# Design review of a nanobody against 7,8-dihydroneopterin aldolase

A phenylalanine on a target helix was the most distinctive residue of this site, with a tryptophan, a threonine and a tyrosine of the starting nanobody gathered around it. The target was 7,8-dihydroneopterin aldolase from Hyphomicrobiales, an enzyme of folate biosynthesis. All structures and binding effects were computed with a model, and none was measured.

Target sequence: MIVTRRTIVVRNLEISLSIGIHPHEKAAPQRFLVSVELELDTGPAGASDSIRSTVDYDAICDFIRGLQNEPHIQLQETVAQRVLEFVLSIPGVAAATVETRKPDVFDDCEYVGVTITALKS

Starting nanobody: QVQLQESGGGLVQPGGSLRLSCAASGSIASYSLVGWYRQPPGKQREWVATIDSGGRTYYADSVKGRFAISRDNAKNTVYLQMNDLKPEDTAVYYCNAQRGISSSWGQGTQVTVSS

Folding the sequences together gives this model.
């Protein structure tokens, strides 16, 4: 068996976030969903059953949860860029995609969000 | 929830070094992320460096190779060694500890890099 691609996924981690440009958004936090997909380097992986041999998704989730304690953020793109900067700093990550979702913006729309994909430079 | 106090800030010339310390009022060993943020004059607070409970370190691109984060769990202290300082590193530096939804912030220490 030859493994050609490995990804780690955090899907729709819900936080209560102070975000948006409208007055009602500045007045109170809202439900906000963050998803991360990390593409790992194609080198040898899983040679041992060890936490040191893989990316720590607990750290990723706590970084995202920590955004709840930041000053008000205007744009969803800003959240995506901050999360990308953190996850691309992780050794063994070659690329990442971050998706954000505001699920409560419109009654007739599941969510409004952004998706940004970046390579480690 | 622990209380955090930063120290070691000051005025330094470009190319100089400083070591910041963040003393915690209790154990930091259970916090999954402990780290440093900074707020430059007139700008938003930005992430600088993080050390996780397993000892892995993470750096913003702007400081990678110049800054080094470490922790001493026995002393409940986190350090930021800042080398090759530039005027752009001028900011108030804040220590942060995160565990799940629980977050603690220090009061900040001023770092000024002036030619």
């Amino acid at each position: 068996m030859i493994v050609t691609r490995r990804t780690i996924v955090v899907r729709n981690l819900e936080i209560s976030l102070s975000i948006g440009i409208h007055p009602h958004e500045k007045a109170a936090p809202q439900r906000f969903l963050v998803s991360v997909e990390l593409e790992l380097d194609t080198g040898p992986a899983g040679a041992s059953d060890s936490i040191r041999s893989t990316v720590d998704y607990d750290a990723i989730c706590d970084f995202i949860r920590g955004l709840q304690n930041e000053p008000h953020i205007q744009l969803q793109e800003t959240v995506a860029q901050r999360v990308l900067e953190f996850v691309l700093s992780i050794p063994g990550v070659a690329a990442a995609t971050v998706e954000t979702r505001k699920p409560d913006v419109f009654d007739d729309c599941e969510y409004v969000g952004v998706t940004i994909t970046a390579l480690k430079s | 929830q622990v209380q955090l106090q930063e120290s070691g800030g000051g005025l330094v010339q470009p190319g100089g070094s400083l070591r910041l310390s963040c003393a915690a009022s209790g154990s930091i060993a259970s916090y999954s992320l402990v780290g440093w943020y900074r707020q430059p004059p007139g700008k938003q607070r930005e992430w600088v460096a993080t050390i996780d409970s397993g000892g892995r370190t993470y750096y913003a691109d702007s400081v990678k190779g110049r800054f080094a984060i470490s922790r001493d769990n026995a002393k409940n202290t986190v350090y930021l060694q800042m080398n090759d300082l530039k005027p752009e590193d001028t900011a108030v530096y804040y220590c942060n500890a995160q565990r799940g939804i629980s977050s603690s912030w220090g009061q900040g220490t001023q770092v000024t890099v002036s030619s």

Numbering is sequential along each chain and follows no antibody scheme. That phenylalanine, target Phe86, formed a hydrophobic patch with Ala59, Phe63 and Ile90, covered by binder Leu33, Trp47, Thr50 and Tyr58. The target's acidic Asp56, Asp62 and Glu70 faced binder Asp52, Ser32 and Arg45, respectively. Each candidate was made from, and compared with, the best design so far, called the reference.

1. Editing Ile101 to Tyr in CDR3 gave a candidate expected to be a stronger binder than the start. The isoleucine had only grazed target Arg65, Gln68 and Asn69. The tyrosine lay against target Ile15, Arg65 and Gln68 and hydrogen-bonded to the backbone of Glu14, while binder Ser103 gained a hydrogen bond to target Asn69. A longer side chain with a polar tip probably suited this partly polar surface, and the candidate became the reference.

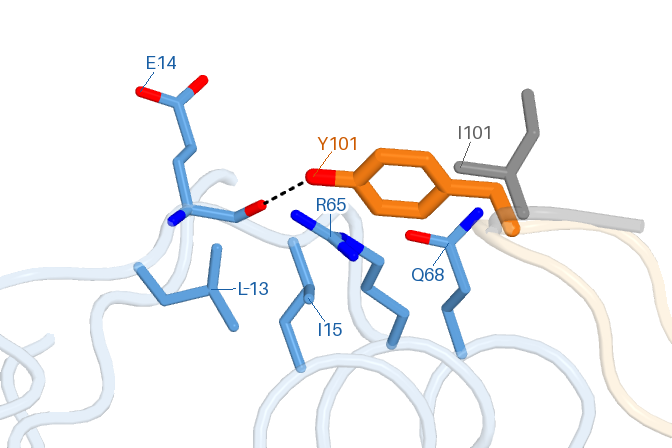
Ile101 to Tyr, with the old side chain in gray, the new one in orange, and target residues including Glu14, Ile15, Arg65 and Gln68 in blue. Each close-up shows one of several predicted models, with close polar atoms joined by dashes; the text goes by what most predictions agree on, which may be fewer bonds.

2. Ser103 to Ala, also in CDR3, was predicted to be harmless but no improvement. Alanine still rested against target Asn69 but could not hydrogen-bond to it as the serine hydroxyl had, suggesting that the bond contributed little in this pose. Ser103 was retained.

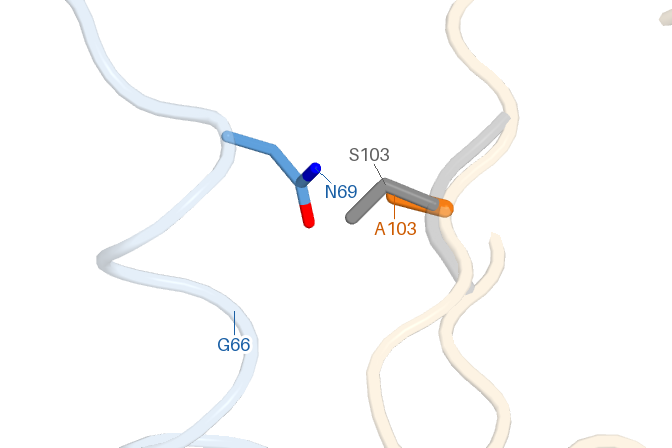
Ser103 to Ala, beside target Gly66 and Asn69.

3. With Gly100 to Ala in CDR3, the candidate scored far below the reference. The glycine backbone had hydrogen-bonded to target Asp62, whereas alanine only brushed Asp62 and Arg65. The salt bridges from binder Arg45 to target Glu70 and from binder Arg56 to target Asp56 disappeared, as did binder Tyr101's bond to target Glu14. Such scattered losses suggested that the added methyl shifted the loop and the way the nanobody sat.

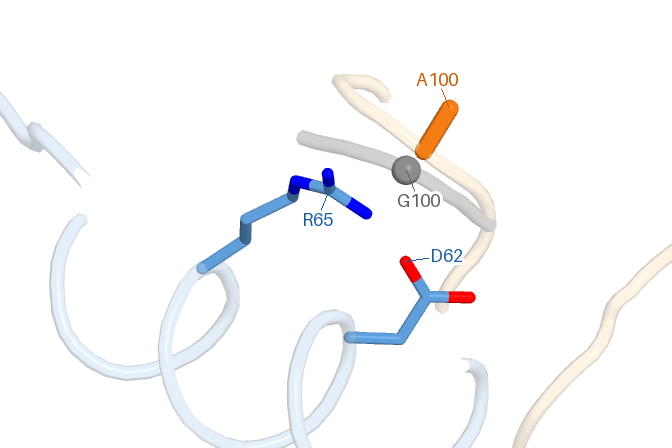
Gly100 to Ala, near target Asp62 and Arg65.

4. Leu33 to Phe in CDR1, together with Gly100 to Glu, badly underperformed in silico. In the reference, Leu33 lay against target Ala59, Asp62 and Phe63, and Gly100 bonded to Asp62. The candidate could not be placed reliably. The ring may have crowded the target helix, or the glutamate may have been repelled by Asp62, but neither edit was tested alone.

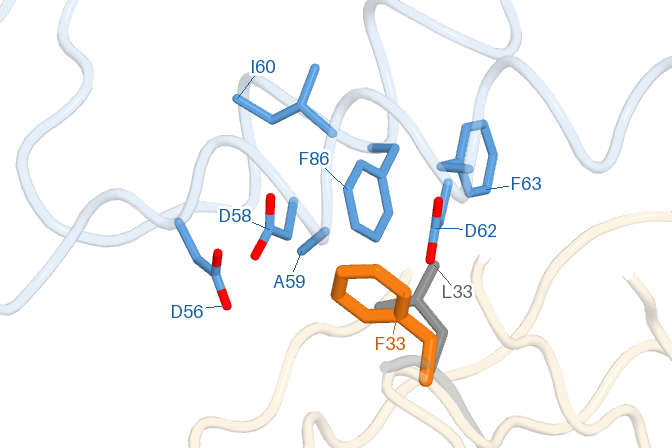
Leu33 to Phe, laid onto the reference pose near target Ala59, Asp62, Phe63 and Phe86.

5. The predicted effect of Tyr101 to Trp was strongly negative. Tryptophan kept the packing against target Ile15, Arg65 and Gln68 but lost the hydrogen bond to the Glu14 backbone. Binder Arg45 also lost its salt bridge to target Glu70, and binder Trp47 its contact with target Ser89. An aromatic ring was apparently not sufficient, and the bulkier indole may have displaced the wider interface.

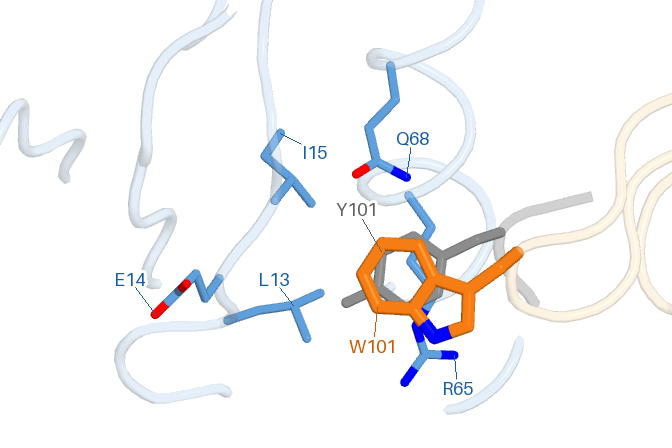
Tyr101 to Trp, among target Glu14, Ile15, Arg65 and Gln68.

6. Val34 to Met in CDR1 scored about level with the reference. Neither side chain made lasting contact with the target, which probably explained the indifference. The edit was not carried forward.

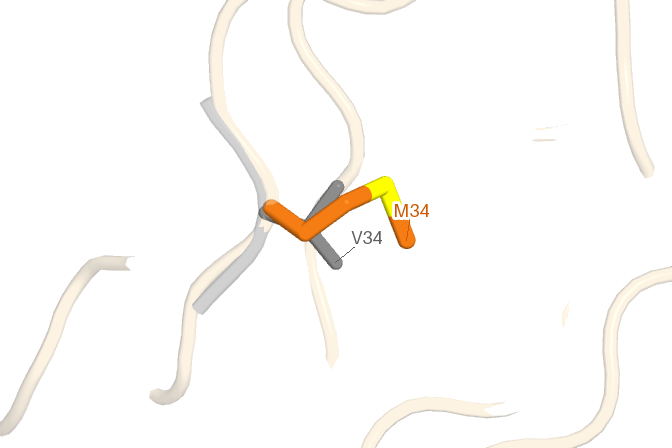
Val34 to Met, with no target residue close enough to be drawn.

7. A candidate combining Asp52 to Thr in CDR2 with Tyr101 to Ile was expected to be a much weaker binder. Threonine removed a negative charge near target Asp56 and made only light contact there, while isoleucine gave up the tyrosine's packing and its bond to target Glu14. Binder Tyr58 gained contact with target Pro91, but the binder lost the Arg56 salt bridge and the hydrogen bonds from Gly100 and Ser103. Undoing the first edit plausibly contributed, though the threonine's share remained unknown.

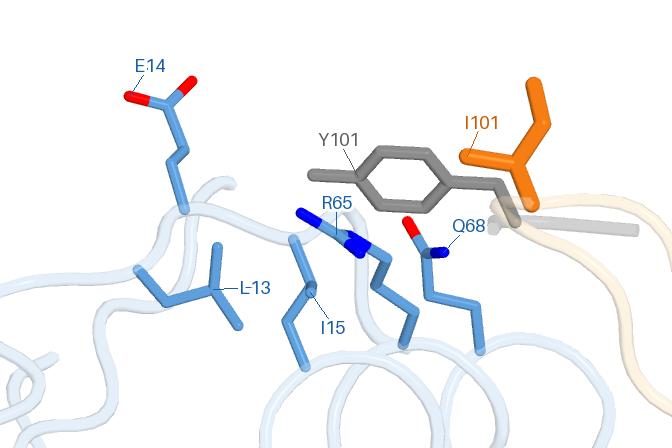
Tyr101 to Ile, with target Glu14, Ile15, Arg65 and Gln68.

8. Asp52 to Lys with Ser103 to Tyr was predicted to be very harmful. No dependable pose emerged, so the new contacts were unknown. Lysine might in principle have complemented target Asp56, while tyrosine may have been too large for the place where serine had bonded to target Asn69. Their effects could not be separated.

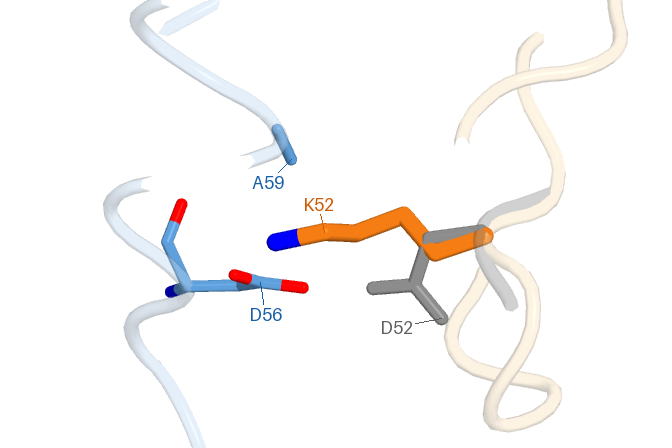
Asp52 to Lys, overlaid on the reference pose beside target Asp56 and Ala59.

9. Ser103 to Asp alone scored far below the reference. The serine had packed against and hydrogen-bonded to target Asn69, but with aspartate the model found no convincing arrangement. Since alanine had been tolerated, the added charge or size was a likelier cause than the missing hydroxyl, perhaps because that target loop also carried Glu70.

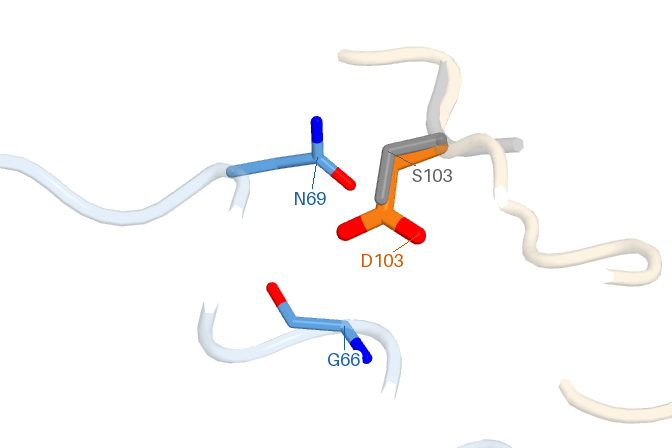
Ser103 to Asp, laid onto the reference pose near target Gly66 and Asn69.

10. Asp52 to Ser, paired with Gln98 to Val in CDR3, outperformed the reference in silico. Serine made only slight contact with target Asp56 but removed the like charge beside it. Valine kept the glutamine's packing on target Asp62 and dropped that on Gly66. Binder Arg45 traded its salt bridge for packing against target Glu70 and Pro71 and a backbone hydrogen bond to Arg82. Binder Gln44 lost its bond to target Arg82, and binder Arg56 its salt bridge. Relief of repulsion and a modest resettling may explain the gain, though neither edit could be credited alone. Both were carried into the new reference.

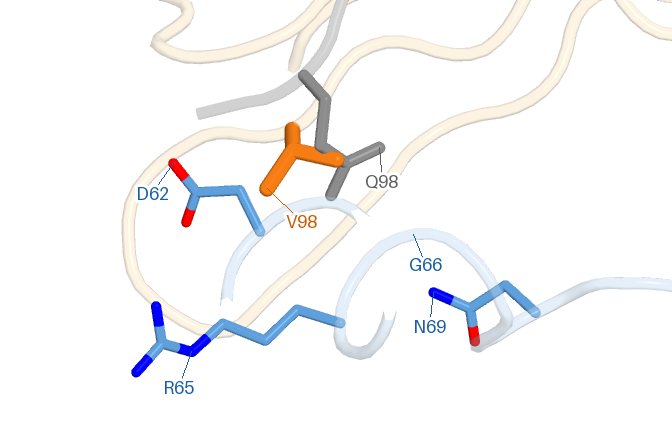
Gln98 to Val, with target Asp62, Arg65, Gly66 and Asn69.

11. For Ser103 to Glu, the predicted effect was large and negative. In the new reference, the serine sat against target Gly66, hydrogen-bonded to the backbones of Gly66 and Gln68, and bonded through its own backbone to Asn69. The glutamate candidate had no trustworthy pose. As with aspartate, a larger, negatively charged group probably fitted poorly so close to the target's main chain.

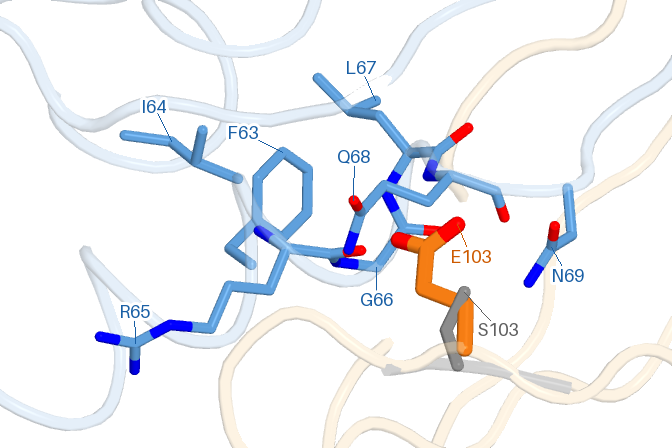
Ser103 to Glu, overlaid on the reference pose along target residues Phe63 through Asn69.

12. Leu33 to Lys, with Tyr59 to His in CDR2, underperformed in silico by a wide margin. The model could not settle on a complex. Tyr59 had only skimmed target Ser89, whereas Leu33 had covered target Ala59, Asp62 and Phe63. Burying a charge on that largely hydrophobic surface was the more plausible cause, although the pairing left this unproven.

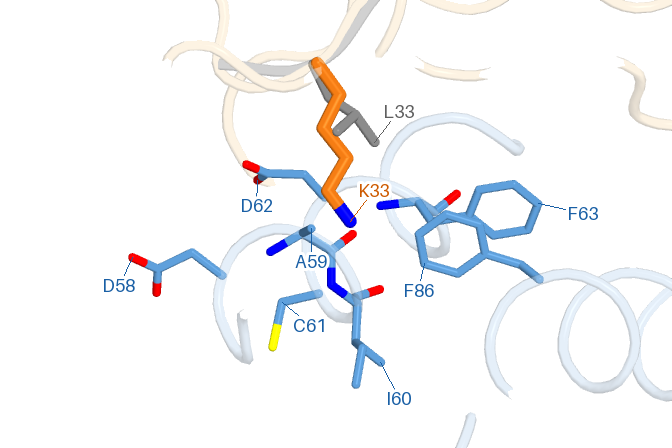
Leu33 to Lys, laid onto the reference pose near target Ala59, Asp62, Phe63 and Phe86.

13. The CDR3 edits Asn96 to Trp and Ser102 to Pro were together predicted to be severely harmful. Asn96 had lain against target Gly66 and hydrogen-bonded to its backbone, while Ser102 had lightly touched target Gln68 and Asn69. The candidate's placement was too uncertain to define new contacts. Tryptophan may have been too bulky for this close approach, or proline may have distorted the loop.

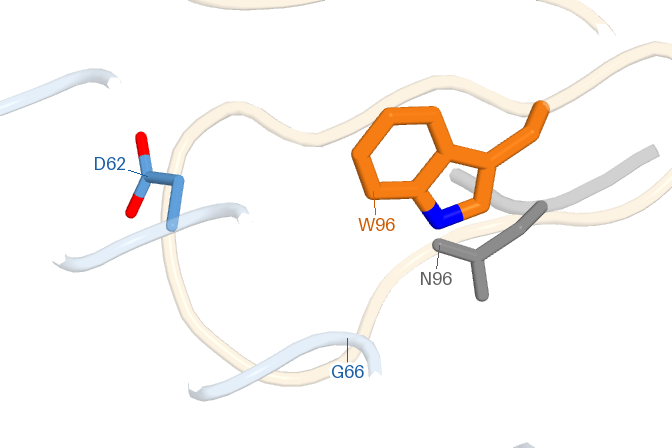
Asn96 to Trp, near target Asp62 and Gly66.

14. Arg56 to Lys in CDR2 had an essentially neutral predicted effect. Arginine had hydrogen-bonded to the backbone of target Thr54, and lysine reached the backbone of neighboring Ser53 instead. One flexible, positive side chain seemed to substitute for the other, and the reference stood.

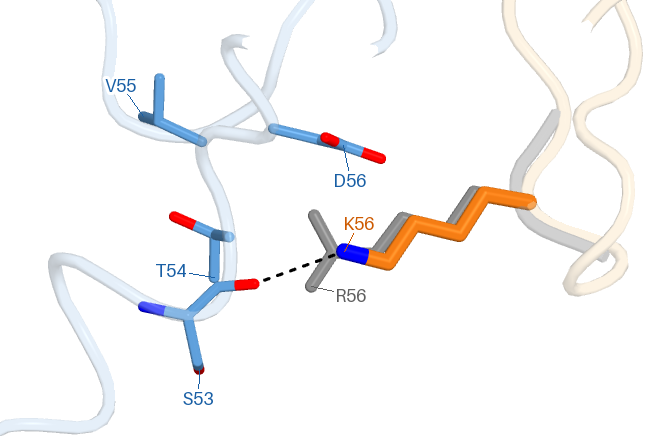
Arg56 to Lys, beside target Ser53, Thr54, Val55 and Asp56.

15. Arg56 to Ser with Tyr101 to Ala scored on a par with the reference and was not adopted. Serine lost the bond to target Thr54. Alanine lost the packing against target Arg65 but kept a hydrogen bond from its backbone to target Gln68. In this reference the tyrosine no longer bonded to target Glu14, which may explain why removing the ring was tolerated.

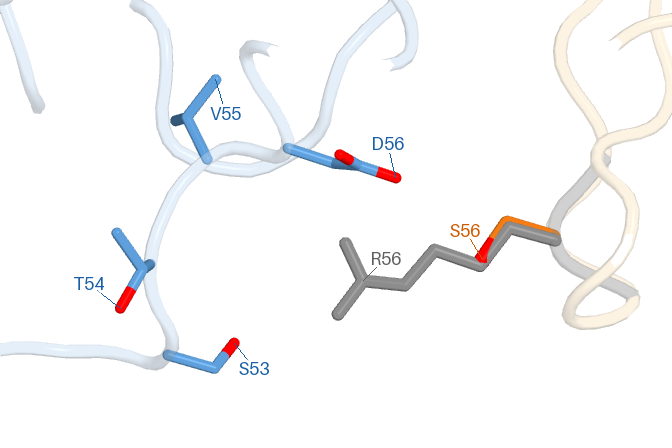
Arg56 to Ser, with target Ser53, Thr54, Val55 and Asp56.

16. Tyr58 to Ser in CDR2, combined with Tyr101 to Arg, was expected to give a far weaker binder. No reliable complex was obtained. Tyr58 had covered target Phe86 and Ile90, and serine was probably too small and polar to replace it. Arginine at binder position 101 could also have been repelled by target Arg65, so either edit may have been responsible.

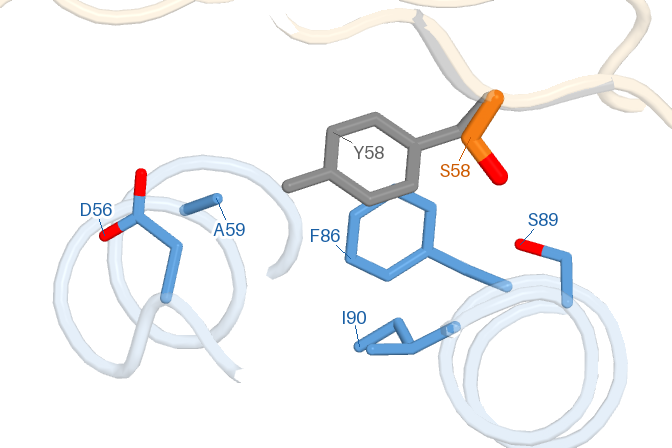
Tyr58 to Ser, overlaid on the reference pose near target Phe86, Ser89 and Ile90.

17. Arg56 to Ser with Gly100 to Asn was predicted to be harmless, and the reference was unchanged. Neither new side chain held a steady contact, so the bond to target Thr54 was again lost. Gly100 by now only grazed target Asp62 and Arg65. Its earlier hydrogen bond was already gone, which perhaps made it easier to replace than in candidates 3 and 4.

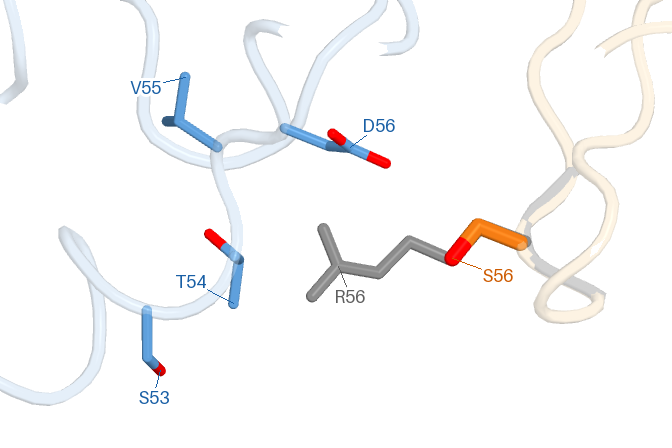
Arg56 to Ser, facing target residues Ser53 through Asp56.

The best design was candidate 10, carrying Asp52 to Ser, Gln98 to Val and Ile101 to Tyr. It scored far above the start, and its interface was predicted with confidence.

Final nanobody: QVQLQESGGGLVQPGGSLRLSCAASGSIASYSLVGWYRQPPGKQREWVATISSGGRTYYADSVKGRFAISRDNAKNTVYLQMNDLKPEDTAVYYCNAVRGYSSSWGQGTQVTVSS

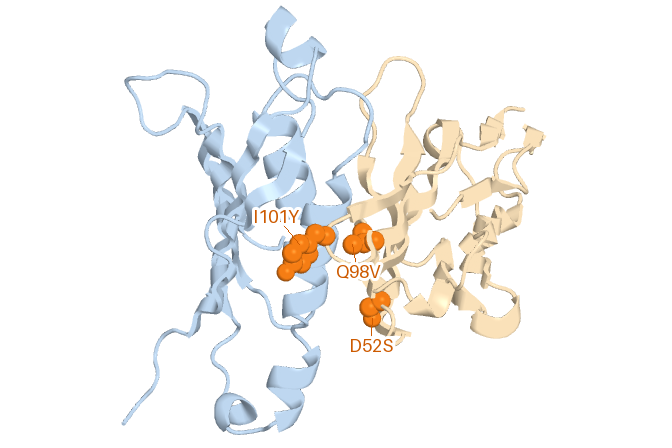
The whole final complex, with the target in pale blue, the binder in pale orange and the side chains that differ from the start as orange spheres.

Overall, the predictions favored hydrophobic and aromatic cover over target Phe63 and Phe86, supplied by binder Leu33, Trp47 and Tyr58 with help from Thr50. Candidates that replaced Leu33 or Tyr58 fared badly, though always alongside another edit. Around this patch, binder Ser32 bonded to target Asp62, and binder Arg45 lay against target Glu70 and Pro71. Like Trp47 and Thr50, these were never edited, so their value was inferred from contacts alone.

Along target Gly66 to Asn69, the favored design made hydrogen bonds involving backbone atoms through binder Asn96, Tyr101, Ser103 and Trp105. Position 103 suited a small, uncharged side chain. At position 101, tyrosine was preferred to isoleucine or tryptophan, although alanine was later tolerated in a paired edit. Ser52 and Val98 were favored as a pair, positions 34 and 56 were permissive, and tolerance at position 100 seemed to depend on the pose or the substitute. The predictions argued most directly against acidic residues at 103 and tryptophan at 101, and more tentatively against extra bulk at 96 or 103, a charge or larger ring at 33, and loss of the ring at 58.